Researcher: The target is a CarD family transcriptional regulator from Eubacteriales.

Its sequence is MWSERSNSMFQIGQTVLYGMEGVCTIEERKKMKVGHTRASYYVLRPVFRPHSTIFVPEDNAHLLSKMRPVLSKEEILQILQEAPLEELVWIEDANERKLEYQKILIGGERLWLLRLIRTLYLRREQLQRGGKHLRTGDEQMLRDAEKLLNDEFALVLNIAQHEVPEYIRSRIELSA

The starting design, a 79-residue minibinder, is QTGVFINPPDEEEARRRKPNLKVDLSDSESKELAKRIKSEVKRKLGIKAKKETRNGEKYVLIRRKNREAKKLVIKILED

Modelled complex:
């Protein structure tokens, strides 16, 4: 039953979300030999970094689990209507927090990505009221999460990346 | 306000970011593939490639001459 990997949900030309790399187009699929089996590499082109290239081995289940179809417009609207008002549990240890939130950044679940953004934004506001700042690692996670979301939503909604935050805010307020 | 504010992406940093080529690695045999990529890219193209591990994920990163490096990496993978 070696064809399980060849039953990939992904086709050449398809746009996917690939972990921290963001939305990418599948340009090619190239054969490789891995031990006694044959497998392929996907050749990805990031949509907003079109001169970059990413090779993804099909024989690495963890990496393939990070590859997801982009959302439809309907799926985006449903996620925004479900309102990501819940905050993630704040993890006090910075190293543990980084590890747990990194799973959200690469996991491809956009509702959880919105919750991560909300949690870090609210924490930053709380700290700023006390004259403090987010740790550098938390600020970077916030920027990474925002970029992933803004890029995918811009692509799917066919709007400019800078227009995405207002779109999200208006849709979340309507659902309240 | 709701507290659901999302900053726009940093377009200026994105424009300054140089092209790269990233080869994500399998868990098995990744050390040998990474060594081969680094050796061949340096020998044939005069470019440094770096093996990195980030968040438990291993990859080889090449920051220059992406077209030529892409062709070479494809050839290496097909062998």
């Amino acid at each position: 039953m070696w064809s399980e990997r060849s039953n990939s949900m992904f086709q050449i030309g398809q746009t996917v979300l690939y972990g921290m790399e963001g939305v990418c187009t599948i340009e090619e699929r190239k054969k490789m030999k891995v031990g006694h089996t044959r497998a392929s590499y996907y050749v990805l082109r990031p949509v907003f970094r079109p001169h970059s290239t990413i090779f993804v081995p099909e024989d690495n289940a963890h990496l393939l689990s990070k590859m997801r179809p982009v959302l439809s417009k309907e799926e985006i609207l449903q996620i925004l209507q479900e309102a990501p008002l819940e905050e993630l549990v704040w993890i006090e240890d910075a190293n543990e927090r980084k590890l747990e939130y990194q799973k959200i950044l690469i996991g491809g679940e956009r509702l959880w990505l919105l919750r991560l953004i909300r949690t870090l934004y609210l924490r930053r506001e709380q700290l700023q009221r006390g004259g403090k700042h987010l740790r550098t690692g938390d600020e970077q996670m916030l920027r990474d999460a925002e970029k992933l979301l803004n890029d995918e939503f811009a692509l799917v909604l066919n709007i400019a990346q800078h227009e995405v935050p207002e779109y999200i805010r208006s849709r979340i307020e309507l659902s309240a | 306000q709701t507290g659901v504010f999302i900053n726009p992406p940093d377009e200026e940093e994105a424009r300054r970011r140089k092209p790269n080529l990233k080869v994500d690695l399998s868990d098995s045999e990744s050390k040998e593939l990474a060594k081969r990529i680094k050796s061949e890219v340096k020998r044939k193209l005069g470019i440094k490639a770096k093996k990195e591990t980030r968040n438990g994920e291993k990859y080889v990163l090449i920051r220059r001459k992406n077209r030529e490096a892409k062709k070479l990496v494809i050839k290496i993978l097909e062998d």

Where does it sit?

Modeller: Its first strand pairs with the target strand carrying Thr53 and Phe55, with neighbouring loops and helices filling out the site. Every structure and outcome here is computed, not measured. Each trial mutates the template, meaning the best binder so far.

Researcher: Is E57K predicted to be deleterious to binding?

Modeller: Yes, severely. Binder Glu57, on the third strand, forms a salt bridge with target Lys66 and a hydrogen bond with His62. Lysine would bring positive charges together, a plausible reason the variant has no reliable placement on the target.

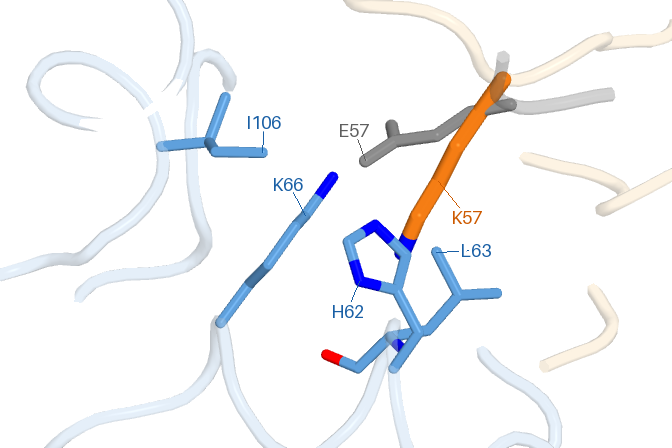
E57K overlaid on the template's pose near target His62, Leu63 and Lys66, with the old side chain gray, the new one orange and target residues blue. Dashes in these pictures mark polar contacts in a single prediction; the text goes by what most predictions agree on, which may be fewer bonds.

Researcher: Would you expect N20F to destabilise the complex?

Modeller: No, it is likely stabilised. Binder Asn20, on the first strand, hydrogen bonds to target Ser52. Phenylalanine gives up the side-chain bond, keeps the backbone bonds to Ser52 and Thr53, and rests against target Arg49, Ser52 and Ile54. Binder Lys18 also gains a backbone bond to Arg49. This spot seems to suit a hydrophobic group, and N20F joins the template.

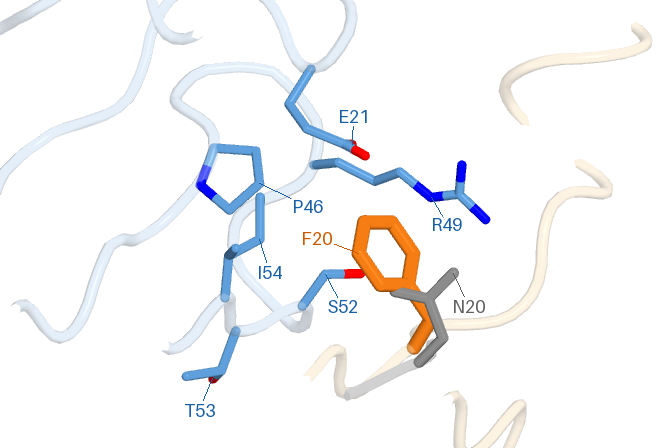
N20F beside target Arg49, Ser52, Thr53 and Ile54.

Researcher: Is predicted binding stronger or weaker with L25A?

Modeller: Much weaker. Binder Leu25, just past the first strand, hydrogen bonds through its backbone to target Asn60. With alanine that bond disappears and the binder repositions. Alanine has the same backbone, so the effect is presumably indirect: leucine may hold the loop in shape.

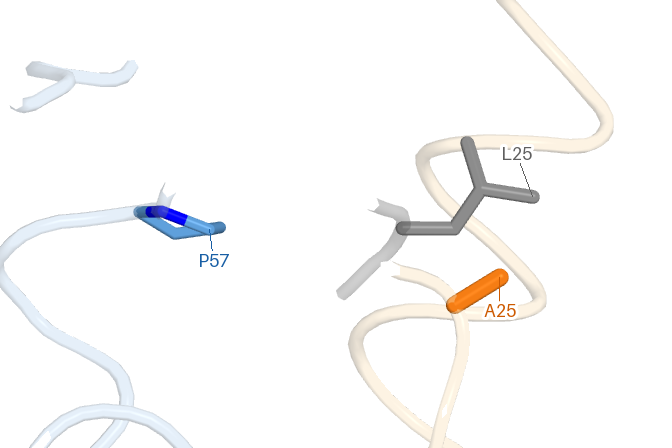
L25A near target Pro57.

Researcher: Is F5I+E57Y predicted to improve on the template?

Modeller: No, it is a large step backward. In the binder's N-terminal loop, Ile5 touches target Tyr121 as Phe5 does. Binder Tyr57 keeps the hydrogen bond to target His62 and reaches Ile106, but loses the salt bridge to Lys66. That fits a need for negative charge there, though F5I may contribute.

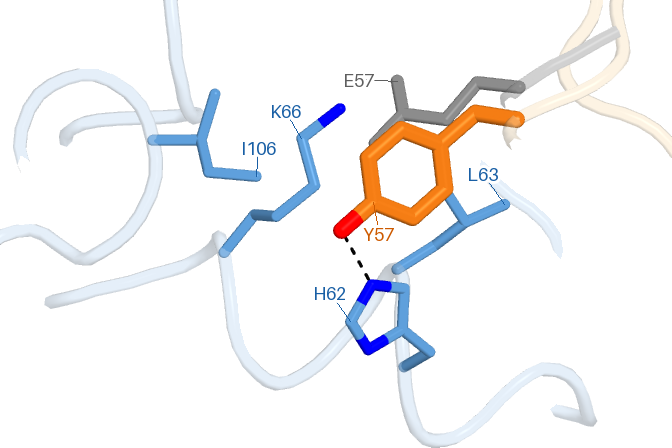
E57Y with target His62, Leu63, Lys66 and Ile106.

Researcher: Is E11I+F20H expected to harm binding?

Modeller: Yes, it is predicted to be deleterious. Binder Glu11, in the first helix, only grazes target His162, and isoleucine makes no lasting contact. Binder His20 keeps the backbone bonds but loses phenylalanine's packing against target Arg49, Ser52 and Ile54. Histidine may be too polar here, although the two mutations cannot be separated.

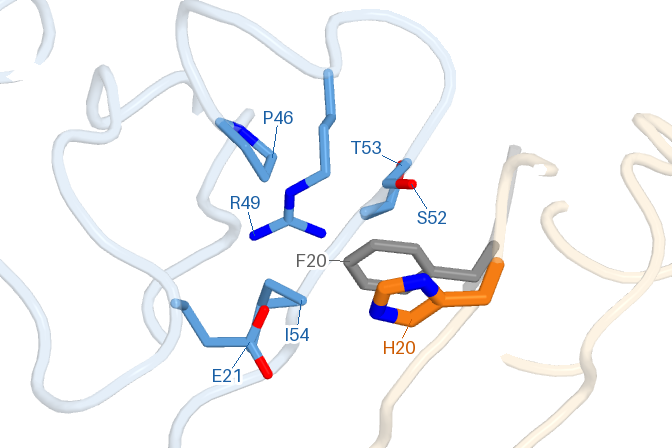
F20H near target Arg49, Ser52 and Ile54.

Researcher: Would you expect D24K to destabilise the complex?

Modeller: Yes, it is likely greatly destabilised. Binder Asp24, on the first strand, hydrogen bonds to target Tyr18, pairs with the Phe55 backbone and touches Leu63. The variant cannot be placed with confidence. Lysine is long, positive and unable to accept a side-chain hydrogen bond, so it probably fits poorly where a short acid sits.

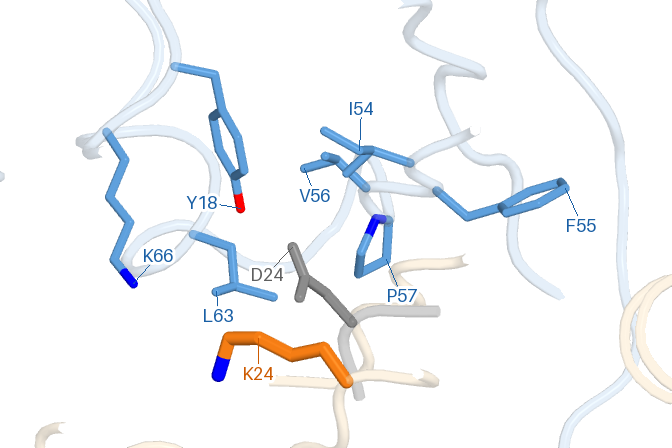
D24K among target Tyr18, Phe55, Leu63 and Lys66.

Researcher: Does F5V+E78R make predicted binding stronger or weaker?

Modeller: Far weaker. Binder Val5 loses phenylalanine's contact with target Tyr121 and just brushes Glu146. In the third helix, binder Glu78 has a salt bridge to target Lys30, whereas arginine lies against Val34, and the binder moves. Either the lost ring or the reversed charge could be responsible.

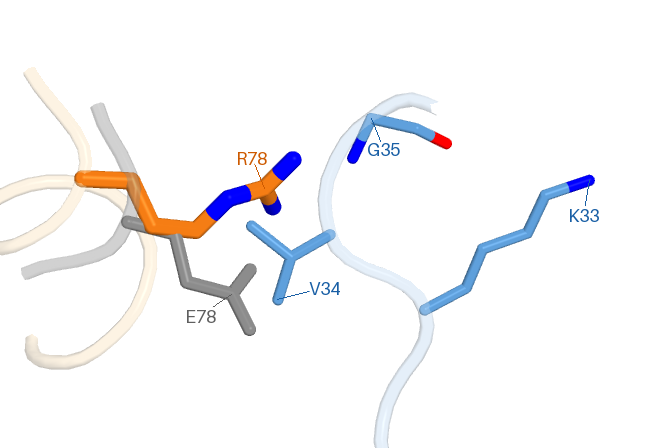
E78R near target Lys33, Val34 and Gly35, with the old binder overlaid on the new pose.

Researcher: Should F20W+S26W be an improvement on the template?

Modeller: No, the prediction is a major setback. Binder Trp20 contacts target His51 instead of Arg49, Ser52 and Ile54, and loses the backbone bond to Ser52. Binder Ser26, in the loop after the first strand, makes only glancing contacts, while Trp26 lies against target Met32, Val34, Pro57 and Asp59. That added contact does not rescue the pair, perhaps because one or both rings are too bulky.

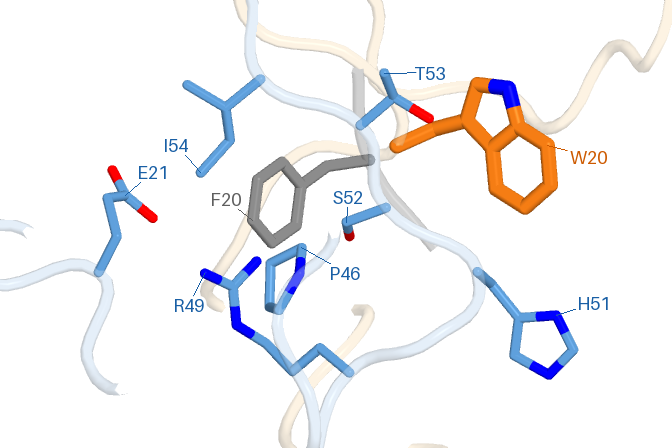
F20W near target Arg49, His51, Ser52 and Ile54.

Researcher: Is L21F+E78D deleterious to predicted binding?

Modeller: Yes, strongly. Binder Leu21, on the first strand, sits against target Phe55, and binder Glu78 pairs with target Lys30. The variant has no dependable bound arrangement. Phenylalanine might crowd Phe55, or the shorter aspartate might fall short of Lys30, but neither mutation is isolated.

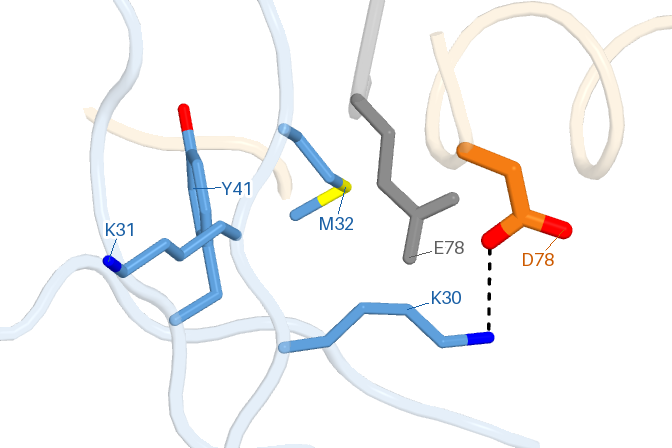
E78D near target Lys30, Met32 and Tyr41.

Researcher: Would you expect E78F to destabilise the complex?

Modeller: Yes, it is likely much less stable. Binder Phe78 trades the salt bridge for packing against target Lys30, Met32 and Phe55. The binder shifts, and its N-terminal loop loses contacts with target Tyr121, Ile168 and Ile172. Since arginine and aspartate also appear in poor variants, glutamate's charge and reach may both matter.

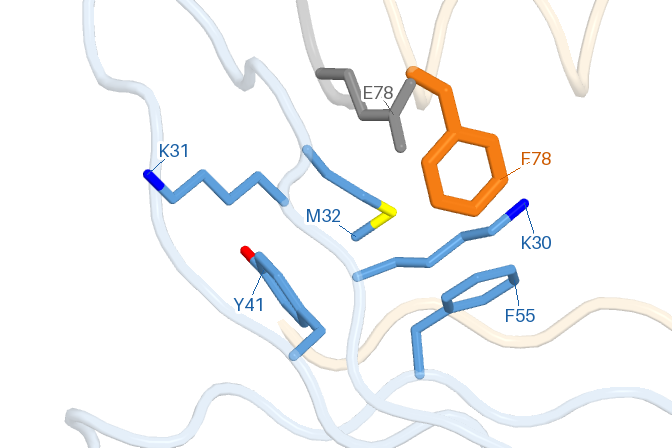
E78F beside target Lys30, Met32 and Phe55.

Researcher: Stronger or weaker predicted binding for I6V?

Modeller: Neither; about equal. In the binder's N-terminal loop, valine touches target Ile117, Glu146, Pro165 and Ile168, just as isoleucine does. The extra methylene appears dispensable, and the template keeps Ile6.

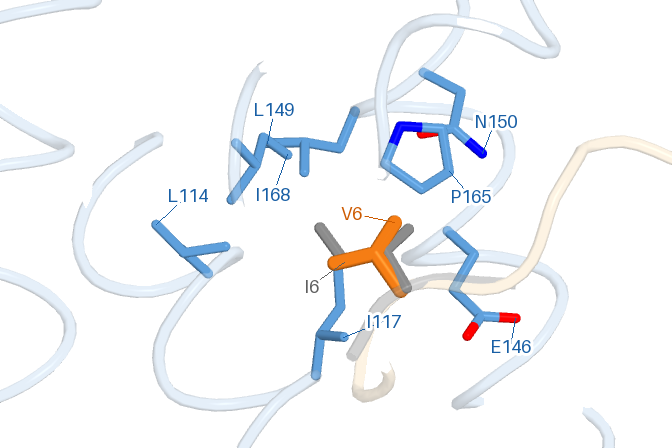
I6V among target Ile117, Glu146, Pro165 and Ile168.

Researcher: Is L77S predicted to be an improvement on the template?

Modeller: No, it falls far behind. Binder Leu77, in the third helix, nestles against target Tyr41 and Phe55. With serine, the binder's position becomes uncertain. A small polar group probably leaves that aromatic patch poorly covered.

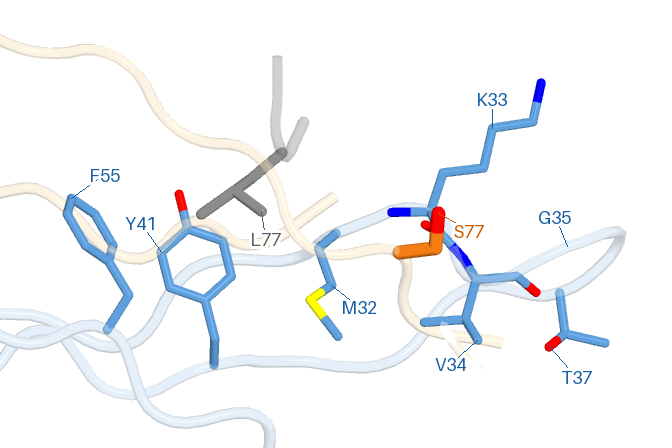
L77S overlaid on the template's pose near target Met32, Tyr41 and Phe55.

Researcher: Is S26P+K65P expected to be deleterious to binding?

Modeller: No, it is predicted to be advantageous. Binder Pro26 settles against target Pro57, which serine only skims. Nearby, binder Asp27 gains contact with target Asn60, and binder Glu29 hydrogen bonds to the backbone of target Gly35. In another loop, binder Lys65 grazes target His51, while Pro65 has no stable contact. Proline may stiffen either loop, so neither mutation gets sole credit. Both join N20F in the template.

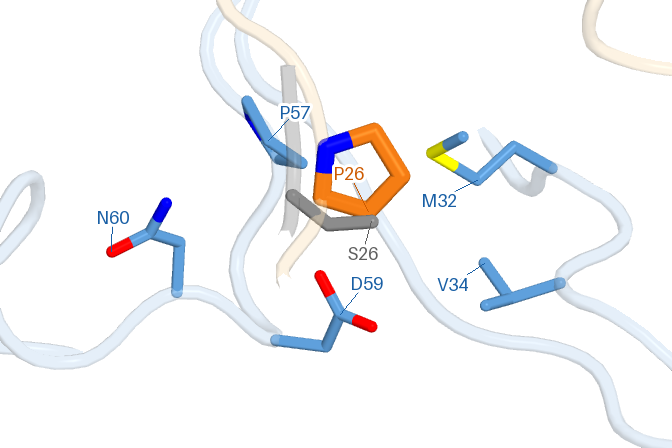
S26P near target Pro57, Asp59 and Asn60.

Researcher: Would you expect F20L to destabilise the complex?

Modeller: No, stability likely stays about the same. Binder Leu20 retains the backbone bonds to target Ser52 and Thr53, but phenylalanine's packing and binder Lys18's bond to target Arg49 are gone. Those contacts therefore seem inessential, and they do not fully explain the preferences here. Moderate size and hydrophobicity may matter more than a ring. The template keeps Phe20.

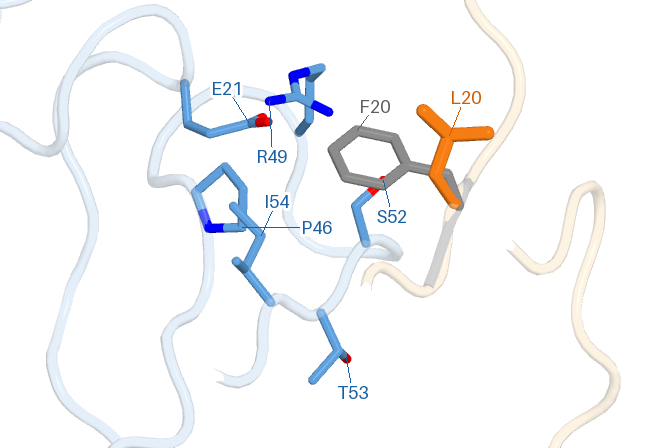
F20L near target Arg49, Ser52, Thr53 and Ile54.

Researcher: Is predicted binding stronger or weaker with P9M+K70D?

Modeller: Neither; roughly equal. Binder position 9, in the N-terminal loop, makes no persistent contact as proline or methionine. In the third helix, binder Lys70 forms a salt bridge with target Glu27. Aspartate pairs with target Arg45 instead and hydrogen bonds to Thr53. The reversal is probably tolerated because the target offers a partner of each charge. The template is unchanged.

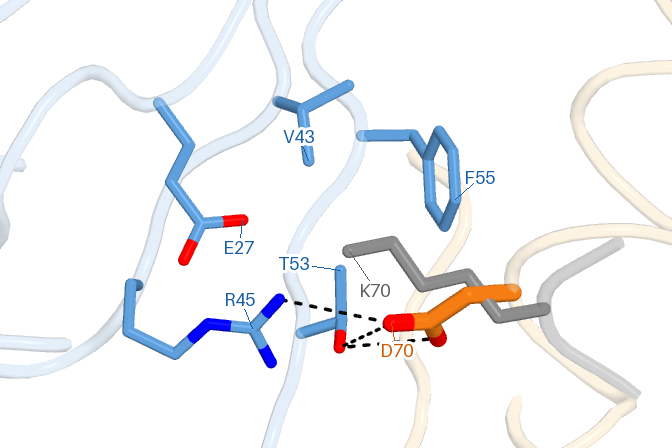
K70D with target Glu27, Arg45 and Thr53.

Researcher: Which design comes out best overall?

Modeller: The one carrying N20F+S26P+K65P, which is predicted to improve on the start and has a confidently modelled interface.

Its sequence is QTGVFINPPDEEEARRRKPFLKVDLPDSESKELAKRIKSEVKRKLGIKAKKETRNGEKYVLIRRPNREAKKLVIKILED

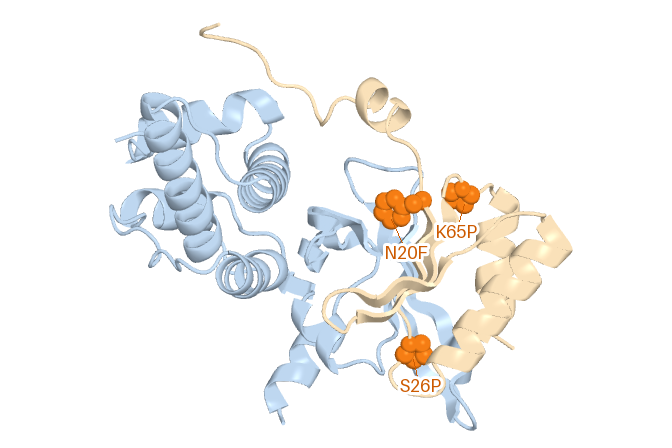
The final complex, with the target pale blue, the binder pale orange and side chains that differ from the start as orange spheres.

Researcher: So what does this target want from a binder?

Modeller: The predictions favor a strand, binder positions 20 to 24, paired with the backbone of target Thr53 and Phe55. Binder Leu21, Val23, Val73, Ile74 and Leu77 give Phe55 a hydrophobic cover, with Leu77 also meeting target Tyr41. Position 20 does best with phenylalanine or leucine. The following loop favors Leu25, and prolines at 26 and 65 help as a pair.

They also favor acids at binder positions 24, 57 and 78: aspartate for target Tyr18, glutamate for His62 and Lys66, and glutamate near Lys30, although that last salt bridge is not evident in the final interface. Position 70 appears to accept either charge, and position 6 either isoleucine or valine.

The changes to avoid are lysine at 24 or 57, alanine at 25, serine at 77 and phenylalanine at 78. Histidine or tryptophan at 20 also looks unfavorable, though each appears only alongside another mutation.